# Variants of a helical minibinder against a Xanthomonadaceae STAS/SEC14 domain-containing protein

The starting design was a 92-residue minibinder that lay with its first and third helices against a largely hydrophobic face of its target, a STAS/SEC14 domain-containing protein from Xanthomonadaceae. All structures and binding outcomes here came from computation, and none from measurement.

Target sequence: MIEILPAPPHVAAYRFTGTLTAEDHDRCIQDLEARLAGHRRIGIYCDMRGFTGVTPAAVGRDLRYTLGKIGQFDRFARGAVVTGRQWLASVTDFAARFFPQIEIRSFGEDEAEQAMAWAAAVDPDGTAADDR

Starting design: SDMARYNQAIEELLQAAEKFLFRVDQVIKNVPSPAERRRKGTAELNNFKDDVAALKEKVKDLEPGIRDRAYEILDKAVILAAISLELMLQSH

Predicted complex (target, then binder):
């Protein structure tokens, strides 16, 4: 399940709970693309504290989407992941090493406010590009 | 044309990725031991890496600009598959 959270327009903010489905991923991507259309660079905030799993279909949709964004990764300025699970923090750190165009960080389960503030502290100067 | 061969390689990559994800899902559903799930899941990742290596061979003689873009996509696909495997193994 995905909940789209209140956030500044240049921040894509989500809460994931339970098992993520392809439908959940599609809703997330629709919102993300709307924010990219309005801003040259965005921040991403993911509250993963209630995350328990993914369907193969959701993973497949995510893989297709991410591969399609190669060459545009600089439009994603920051990605914050809130989790109390060390394995998910480790996956986040691994991703950060291989996608250096994006500042990716994990935050502890009590650091959600700090994570949102950090993800929002990006320069969305692409918002002057009105024609998106 | 080089662009047509590029597009075919990307489609084959996506098909290989779908095969990989399906097989990992079958491992998780059918293998009760977490240690054995990880062993068999890692074997499926290695099979996917072999598929990627074969695709790199198919595109190696394309125009350098097209080839290098294909290589970037293929390399990133391996990283994403590794991340996907970990997410699936941990989440059952």
């Amino acid at each position: 399940m995905i909940e789209i959270l209140p956030a500044p327009p240049h921040v894509a903010a989500y809460r994931f709970t339970g098992t993520l489905t392809a439908e959940d991923h599609d809703r997330c991507i629709q919102d993300l693309e709307a924010r990219l259309a309005g801003h040259r660079r965005i921040g991403i905030y993911c509250d993963m504290r209630g995350f328990t799993g993914v369907t193969p279909a959701a993973v497949g949709r995510d893989l297709r989407y991410t591969l399609g964004k190669i060459g545009q990764f600089d439009r994603f300025a920051r990605g914050a992941v809130v989790t109390g699970r060390q394995w998910l923090a480790s996956v986040t750190d691994f991703a950060a090493r291989f996608f250096p165009q994006i500042e990716i960080r994990s935050f502890g389960e009590d650091e959600a406010e700090q994570a949102m503030a950090w993800a929002a502290a990006v320069d969305p100067d692409g918002t002057a590009a009105d024609d998106r | 044309s080089d662009m047509a061969r590029y597009n075919q390689a990307i489609e084959e990559l996506l098909q290989a990725a779908e095969k990989f994800l399906f097989r990992v899902d079958q491992v998780i559903k059918n293998v009760p031991s977490p240690a054995e799930r990880r062993r068999k899941g890692t074997a499926e990742l290695n099979n996917f890496k072999d598929d990627v290596a074969a695709l790199k061979e198919k595109v190696k003689d394309l125009e350098p600009g097209i080839r290098d873009r294909a290589y970037e996509i293929l390399d990133k696909a391996v990283i994403l598959a590794a991340i996907s495997l970990e997410l699936m193994l941990q989440s059952h």

Binder helix 3 supplied most of the interface. Its early turns met target Ile70, its middle placed Ile79, Leu80 and Ile83 among the target's leucines and phenylalanines, and its end reached target Trp87 and the loop around Gly53. On helix 1, binder Leu14, Leu21 and Asp25 touched target Arg64, Val59 and Pro56, respectively, and binder Glu18 formed a salt bridge with that arginine. Each variant was made from, and compared with, the running best, initially the starting design.

## Ile79Leu

Binder Ile79, on helix 3, rested against target Phe94, Phe98 and Phe99 and was changed to its isomer, leucine. The variant came out behind in the prediction. Leucine kept only the contact with Phe98, suggesting that side-chain shape mattered beside this aromatic cluster even when size and hydrophobicity were preserved.

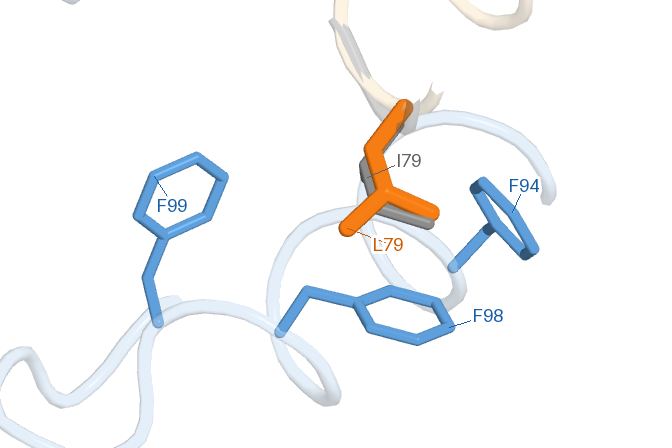
Ile79Leu beside target Phe94, Phe98 and Phe99, with the old side chain in gray, the new one in orange and target residues in blue. These views use one predicted model apiece and draw its polar contacts as dashes; a bond that most other predictions lack is treated as absent in the text.

## Leu80Phe/Gln90Lys

These mutations replaced binder Leu80, which touched target Leu63, Thr66, Leu67 and Phe99, and binder Gln90, which lay against target Trp87. Predicted affinity decreased. The lysine still reached Trp87, but the phenylalanine retained only Leu63, and contacts shifted elsewhere on both binder helices. The ring may have disturbed the fit, although neither mutation could be blamed individually.

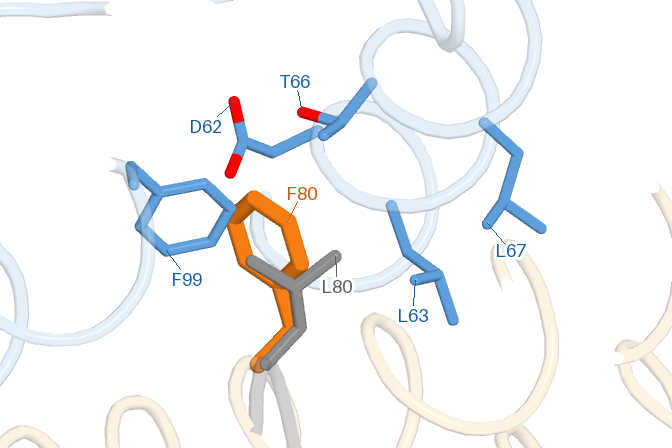
Leu80Phe with target Asp62, Leu63, Thr66, Leu67 and Phe99.

## Leu13Phe/Ser84Arg

Binder Leu13, on helix 1, only grazed target Leu67, as binder Ser84, on helix 3, did target Val59. With both enlarged, the design underperformed in silico. Phe13 packed against target Leu67, while Arg84 met target Val59, formed a salt bridge with Asp62 and hydrogen-bonded to Thr66. Binder Ala77 lost its contact with target Leu67. The added interactions did not explain the result; crowding or the cost of burying a charge may have outweighed them.

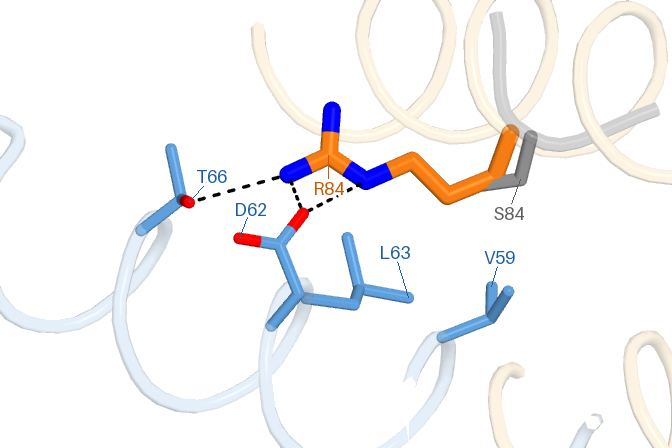
Ser84Arg with target Val59, Asp62, Leu63 and Thr66.

## Leu87Ser

Near the end of helix 3, binder Leu87 leaned on target Trp87 and was replaced by a small, polar serine. Predicted affinity decreased sharply. The variant could not be placed reliably on the target, so no new contacts could be assigned. The size of the loss suggested that a hydrophobic side chain here anchored this end of the helix.

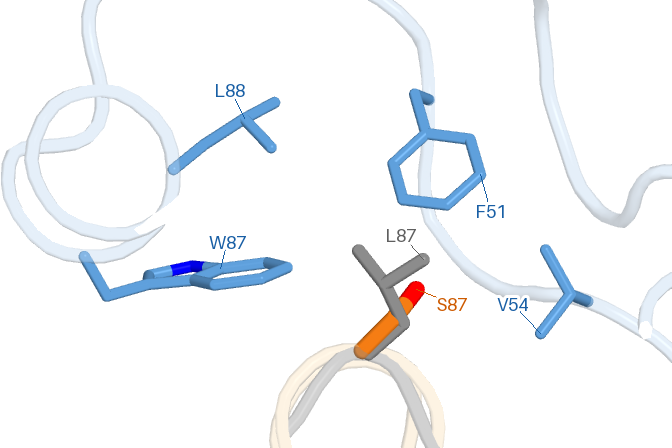
Leu87Ser, laid onto the earlier design's pose, with target Phe51, Val54, Trp87 and Leu88.

## Leu80Arg

Arginine took the place of binder Leu80 amid target Leu63, Thr66, Leu67 and Phe99. The mutation was expected to hurt binding. Arg80 formed a salt bridge with target Asp62 and kept the leucine's contacts except Leu67. The ion pair probably did not repay the cost of drawing a charged group out of water into a mostly nonpolar site.

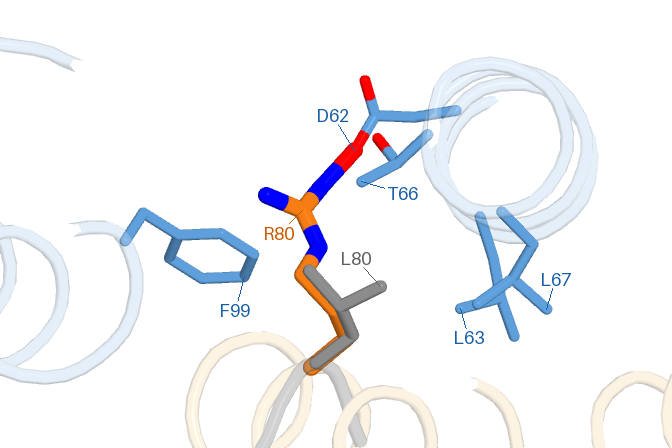
Leu80Arg among target Asp62, Leu63, Thr66, Leu67 and Phe99.

## Asp25Ala/Ile79Phe

This variant shortened binder Asp25, which touched target Pro56, and enlarged binder Ile79, beside target Phe94, Phe98 and Phe99. It fell behind the running best in the prediction. Both new residues kept those contacts, and Phe79 added target Ala95. However, binder Leu80, Ile83 and Glu86 parted from target Phe99, Phe94 and Val91, respectively. The ring may have displaced its neighbours, but a cost from losing the aspartate could not be excluded.

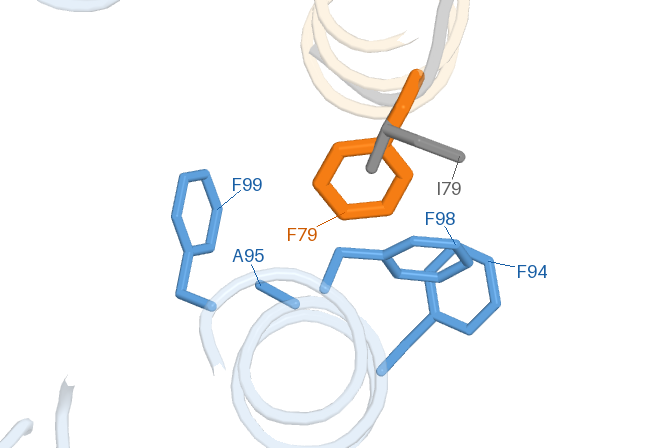
Ile79Phe with target Phe94, Ala95, Phe98 and Phe99.

## Glu86Phe

Binder Glu86, on helix 3 against target Val91, was exchanged for phenylalanine. In silico, the variant underperformed. The ring reached target Trp87 as well as Val91, while binder Ile79 lost touch with target Phe94. Extra hydrophobic contact here may have come at the expense of the fit farther along the helix.

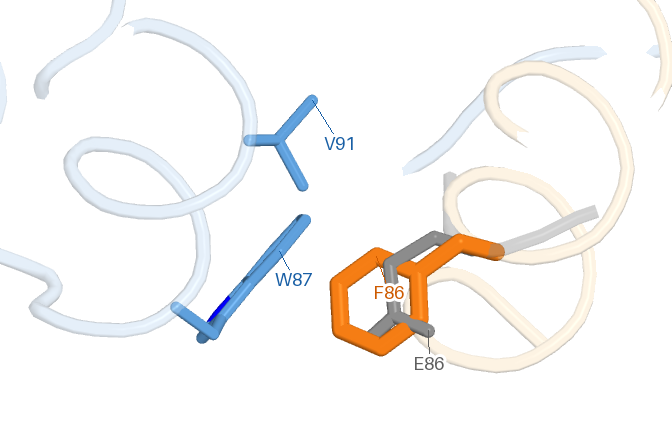
Glu86Phe beside target Trp87 and Val91.

## Ser91Leu

At the tip of helix 3, binder Ser91 touched only target Gly53 before its replacement by leucine. Predicted affinity increased, and the variant became the running best. Leu91 spread across target Phe51, Thr52, Gly53, Val54 and Trp87, probably filling a space between loop and tryptophan that serine was too short to occupy. Elsewhere, binder Ala17 gained contact with target Leu63, and binder Ile79 lost target Phe99.

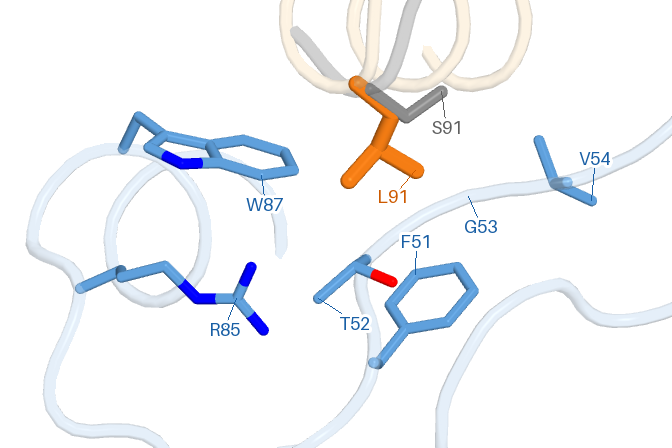
Ser91Leu with target Phe51, Thr52, Gly53, Val54, Arg85 and Trp87.

## Leu80Trp

With Ser91Leu carried forward, tryptophan replaced binder Leu80 against target Leu63, Thr66, Leu67 and Phe99. The prediction was essentially unchanged, and the mutation was not kept. Trp80 touched target Val59 and Leu63, while binder Ile73 took over from Ala77 in contacting target Leu67. The site appeared to accommodate a large ring by trading contacts, without net benefit.

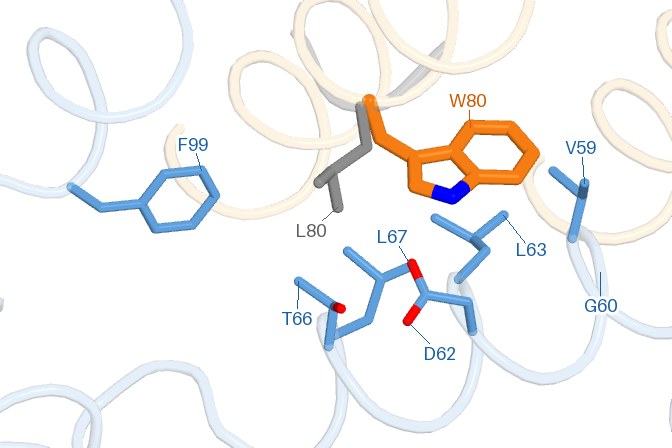
Leu80Trp with nearby target residues, including Val59, Leu63, Thr66, Leu67 and Phe99.

## Leu21Tyr/Asp25Ala

Both mutations fell on helix 1, where binder Leu21 met target Val59 and binder Asp25 met target Pro56. The pair came out far behind in the prediction. Those contacts survived, Tyr21 also reached target Gly60, and binder Ala17 lost target Leu63, changes too modest to explain so large a drop. Tyrosine may have been too bulky against the target helix, but Ala25 had now appeared in both this and an earlier unfavorable pair and could also have contributed.

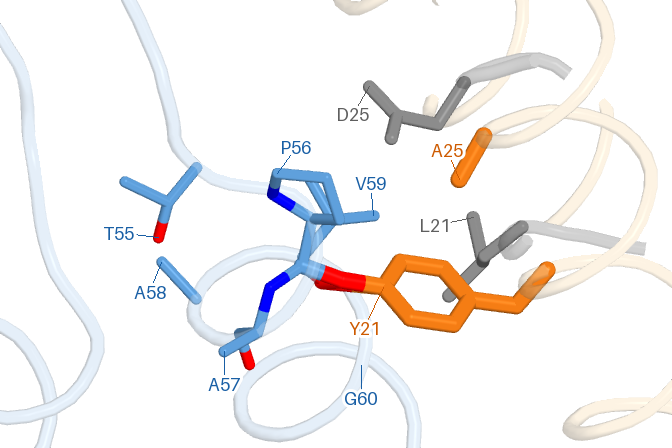
Leu21Tyr/Asp25Ala along the target segment from Thr55 to Gly60.

## Leu91Lys

Binder Leu91, which spanned target Trp87 and the loop from Phe51 to Val54, was changed to lysine. This was expected to hurt binding. Lys91 touched only target Thr52 and Gly53, although binder Ile79 regained target Phe99. The loss of the aromatic and valine partners suggested that this site rewarded nonpolar packing more than length.

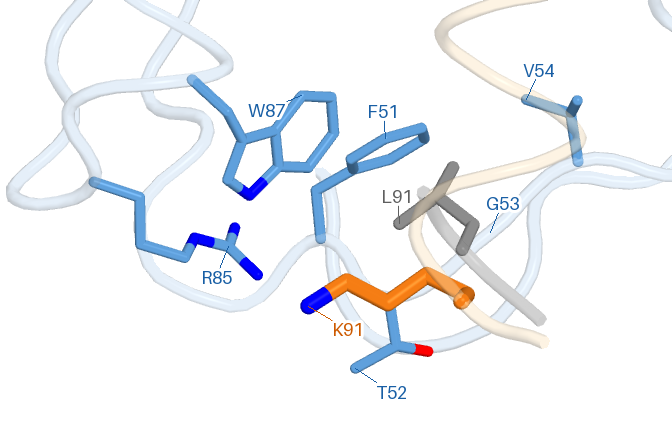
Leu91Lys beside target Phe51 through Val54, Arg85 and Trp87.

## Ile83Trp/Gln90Met

On helix 3, tryptophan replaced binder Ile83, which contacted target Phe94 and Ala95, and methionine replaced binder Gln90, next to target Trp87. The combination lowered predicted affinity. Met90 kept its partner, whereas Trp83 held target Ala95 but exchanged Phe94 for Val91. A hydrogen bond from binder Arg69 to the backbone of target Ile70 also disappeared. The indole may have been too large, though its effect was not isolated.

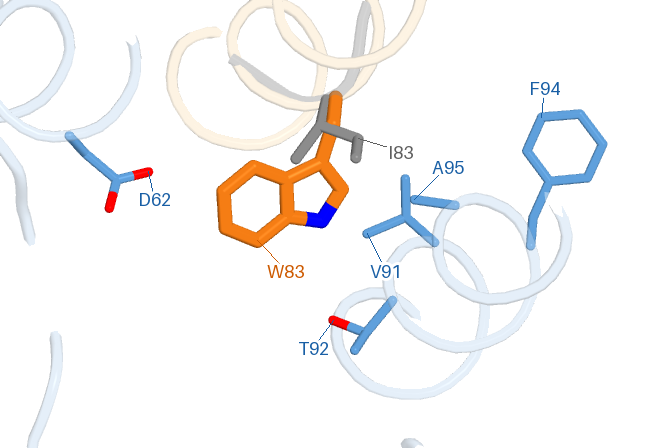
Ile83Trp with target Asp62, Val91, Thr92, Phe94 and Ala95.

## Leu14Phe

Binder Leu14, on helix 1, lay against target Arg64 and was changed to phenylalanine. The variant outperformed the running best in silico and replaced it. Phe14 retained that contact and extended to target Leu63 and Leu67, so the broader ring plausibly covered more of this hydrophobic patch. Binder Ile73 also gained target Leu67, while binder Arg69 lost its hydrogen bond to the target backbone, which therefore seemed dispensable.

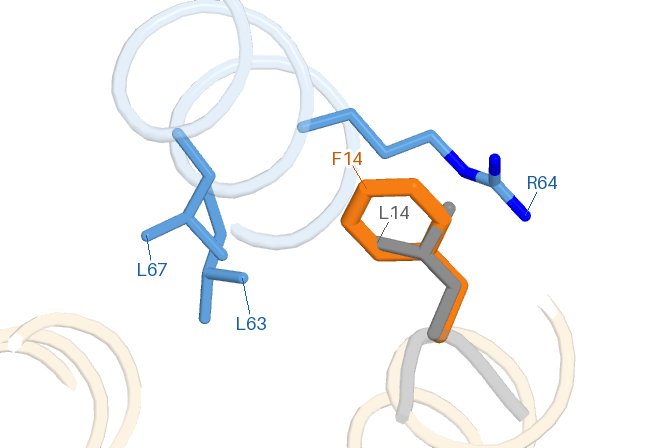
Leu14Phe beside target Leu63, Arg64 and Leu67.

## Leu87Ile/Leu91Thr

In the Leu14Phe/Ser91Leu background, β-branched residues replaced binder Leu87, on target Trp87, and binder Leu91, on that tryptophan and the target loop from Phe51 to Val54. Predicted affinity held about level, and the pair was not retained. Ile87 contacted target Phe51 and Val54 in place of the tryptophan, and Thr91 kept all the leucine's partners except Val54. Together they covered much the same surface, although a gain at one position could have masked a loss at the other.

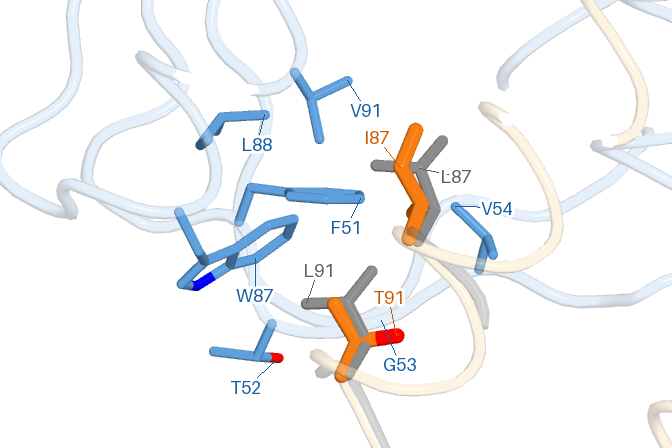
Leu87Ile/Leu91Thr with target Phe51 through Val54, Trp87, Leu88 and Val91.

## Val31Thr

Binder Val31, a loop residue without persistent target contact, was replaced by the similarly shaped but more polar threonine. The prediction hardly moved, so valine stayed. Thr31 likewise made no lasting contact, as expected of a position away from the interface.

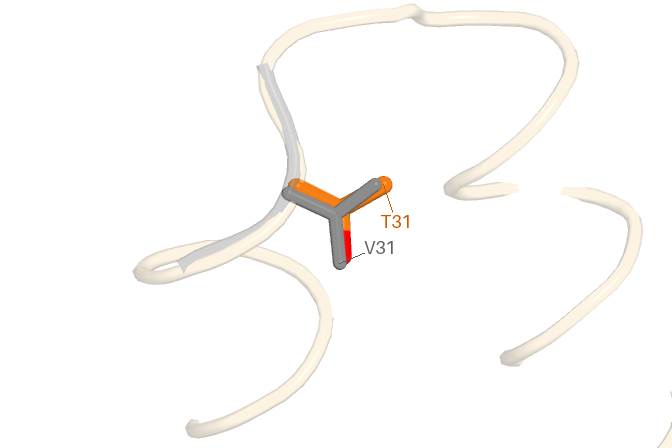
Val31Thr, with no target residue close enough to be drawn.

## Ala17Ile/Leu87Ile

Isoleucine replaced both binder Ala17, on helix 1 against target Leu63, and binder Leu87, against target Trp87. This variant came out ahead in the prediction and became the running best. Ile87 engaged target Phe51 and Val91 in addition to Trp87, whereas Ile17 only brushed target Leu63 and Leu67. The wider packing of Ile87 offered a plausible reason, but neither mutation was tested alone, so the gain belonged to the pair.

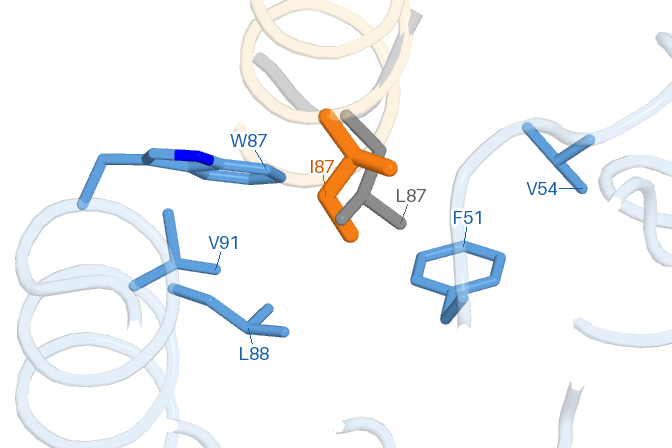
Leu87Ile with target Phe51, Val54, Trp87, Leu88 and Val91.

## Leu80Phe

Binder Leu80, still touching target Leu63, Thr66, Leu67 and Phe99, was changed to phenylalanine, this time alone. The variant roughly tied with the running best in silico and was not carried forward. Phe80 kept those partners except Leu63. Binder Lys76 lost its hydrogen bond to the backbone of target Phe98, while binder Arg69 regained one to target Ile70, and such changes may have offset each other. The earlier setback with Leu80Phe/Gln90Lys could thus have reflected the lysine or the different background.

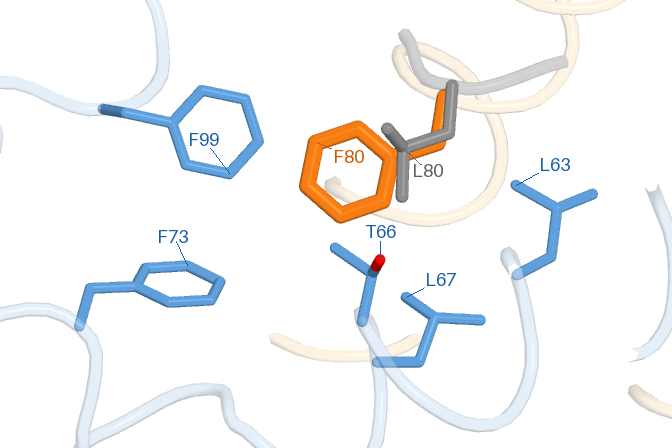
Leu80Phe among target Leu63, Thr66, Leu67, Phe73 and Phe99.

## Ile87Val

Binder Ile87, in contact with target Phe51, Trp87 and Val91, was trimmed to valine. Predicted affinity stayed about the same, and isoleucine was retained. Val87 lost target Val91 but kept both aromatic partners, suggesting that a smaller branched hydrophobic residue sufficed.

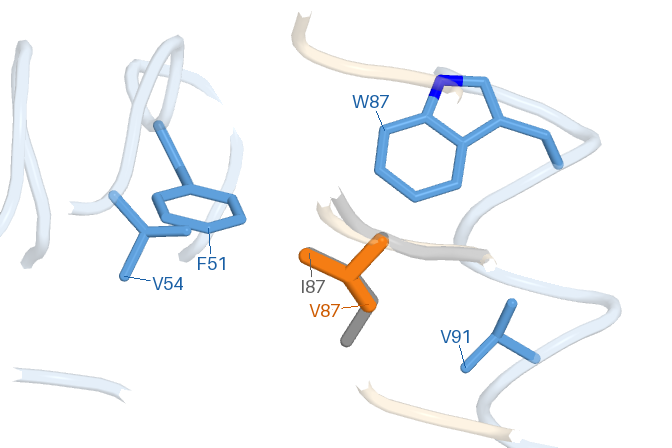
Ile87Val beside target Phe51, Val54, Trp87 and Val91.

## Leu14Phe/Ala17Ile/Leu87Ile/Ser91Leu

The best design overall carried these four mutations. It came out far ahead of the starting design in the prediction, and its interface was modelled with confidence.

Final design: SDMARYNQAIEELFQAIEKFLFRVDQVIKNVPSPAERRRKGTAELNNFKDDVAALKEKVKDLEPGIRDRAYEILDKAVILAAISLEIMLQLH

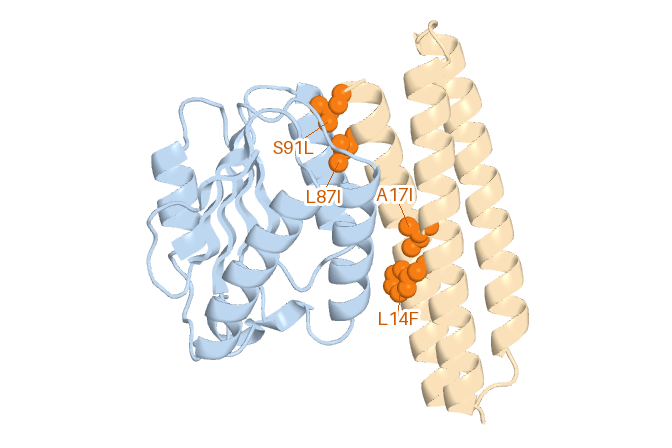
The whole final complex, with the target in pale blue, the binder in pale orange and side chains that differ from the start as orange spheres.

The predictions favored closely fitted hydrophobic side chains along binder helix 3. Position 87 called for a branched aliphatic residue near target Phe51 and Trp87, with serine strongly disfavored. At binder position 91, leucine bridged the target's loop and tryptophan better than serine or lysine, and threonine was tolerated alongside Leu87Ile. Binder position 80 suited leucine and accepted aromatic rings without gain, but not arginine. Isoleucine remained the preferred choice at binder positions 79 and 83, facing the target's phenylalanine cluster, although the evidence for 83 came only from a double mutant.

On helix 1, the predictions favored phenylalanine at position 14, over target Arg64 and Leu67, and supported Ile17 in company with Ile87. Binder Leu21 and Asp25 were best left in place against target Val59 and Pro56, since changing them together was very costly. The changes to avoid were charge at binder positions 80 and 91, loss of hydrophobic bulk at 87, phenylalanine at 86 and the Leu13Phe/Ser84Arg pair. Neither a new salt bridge to target Asp62 nor a larger side chain was enough, in itself, to raise predicted affinity.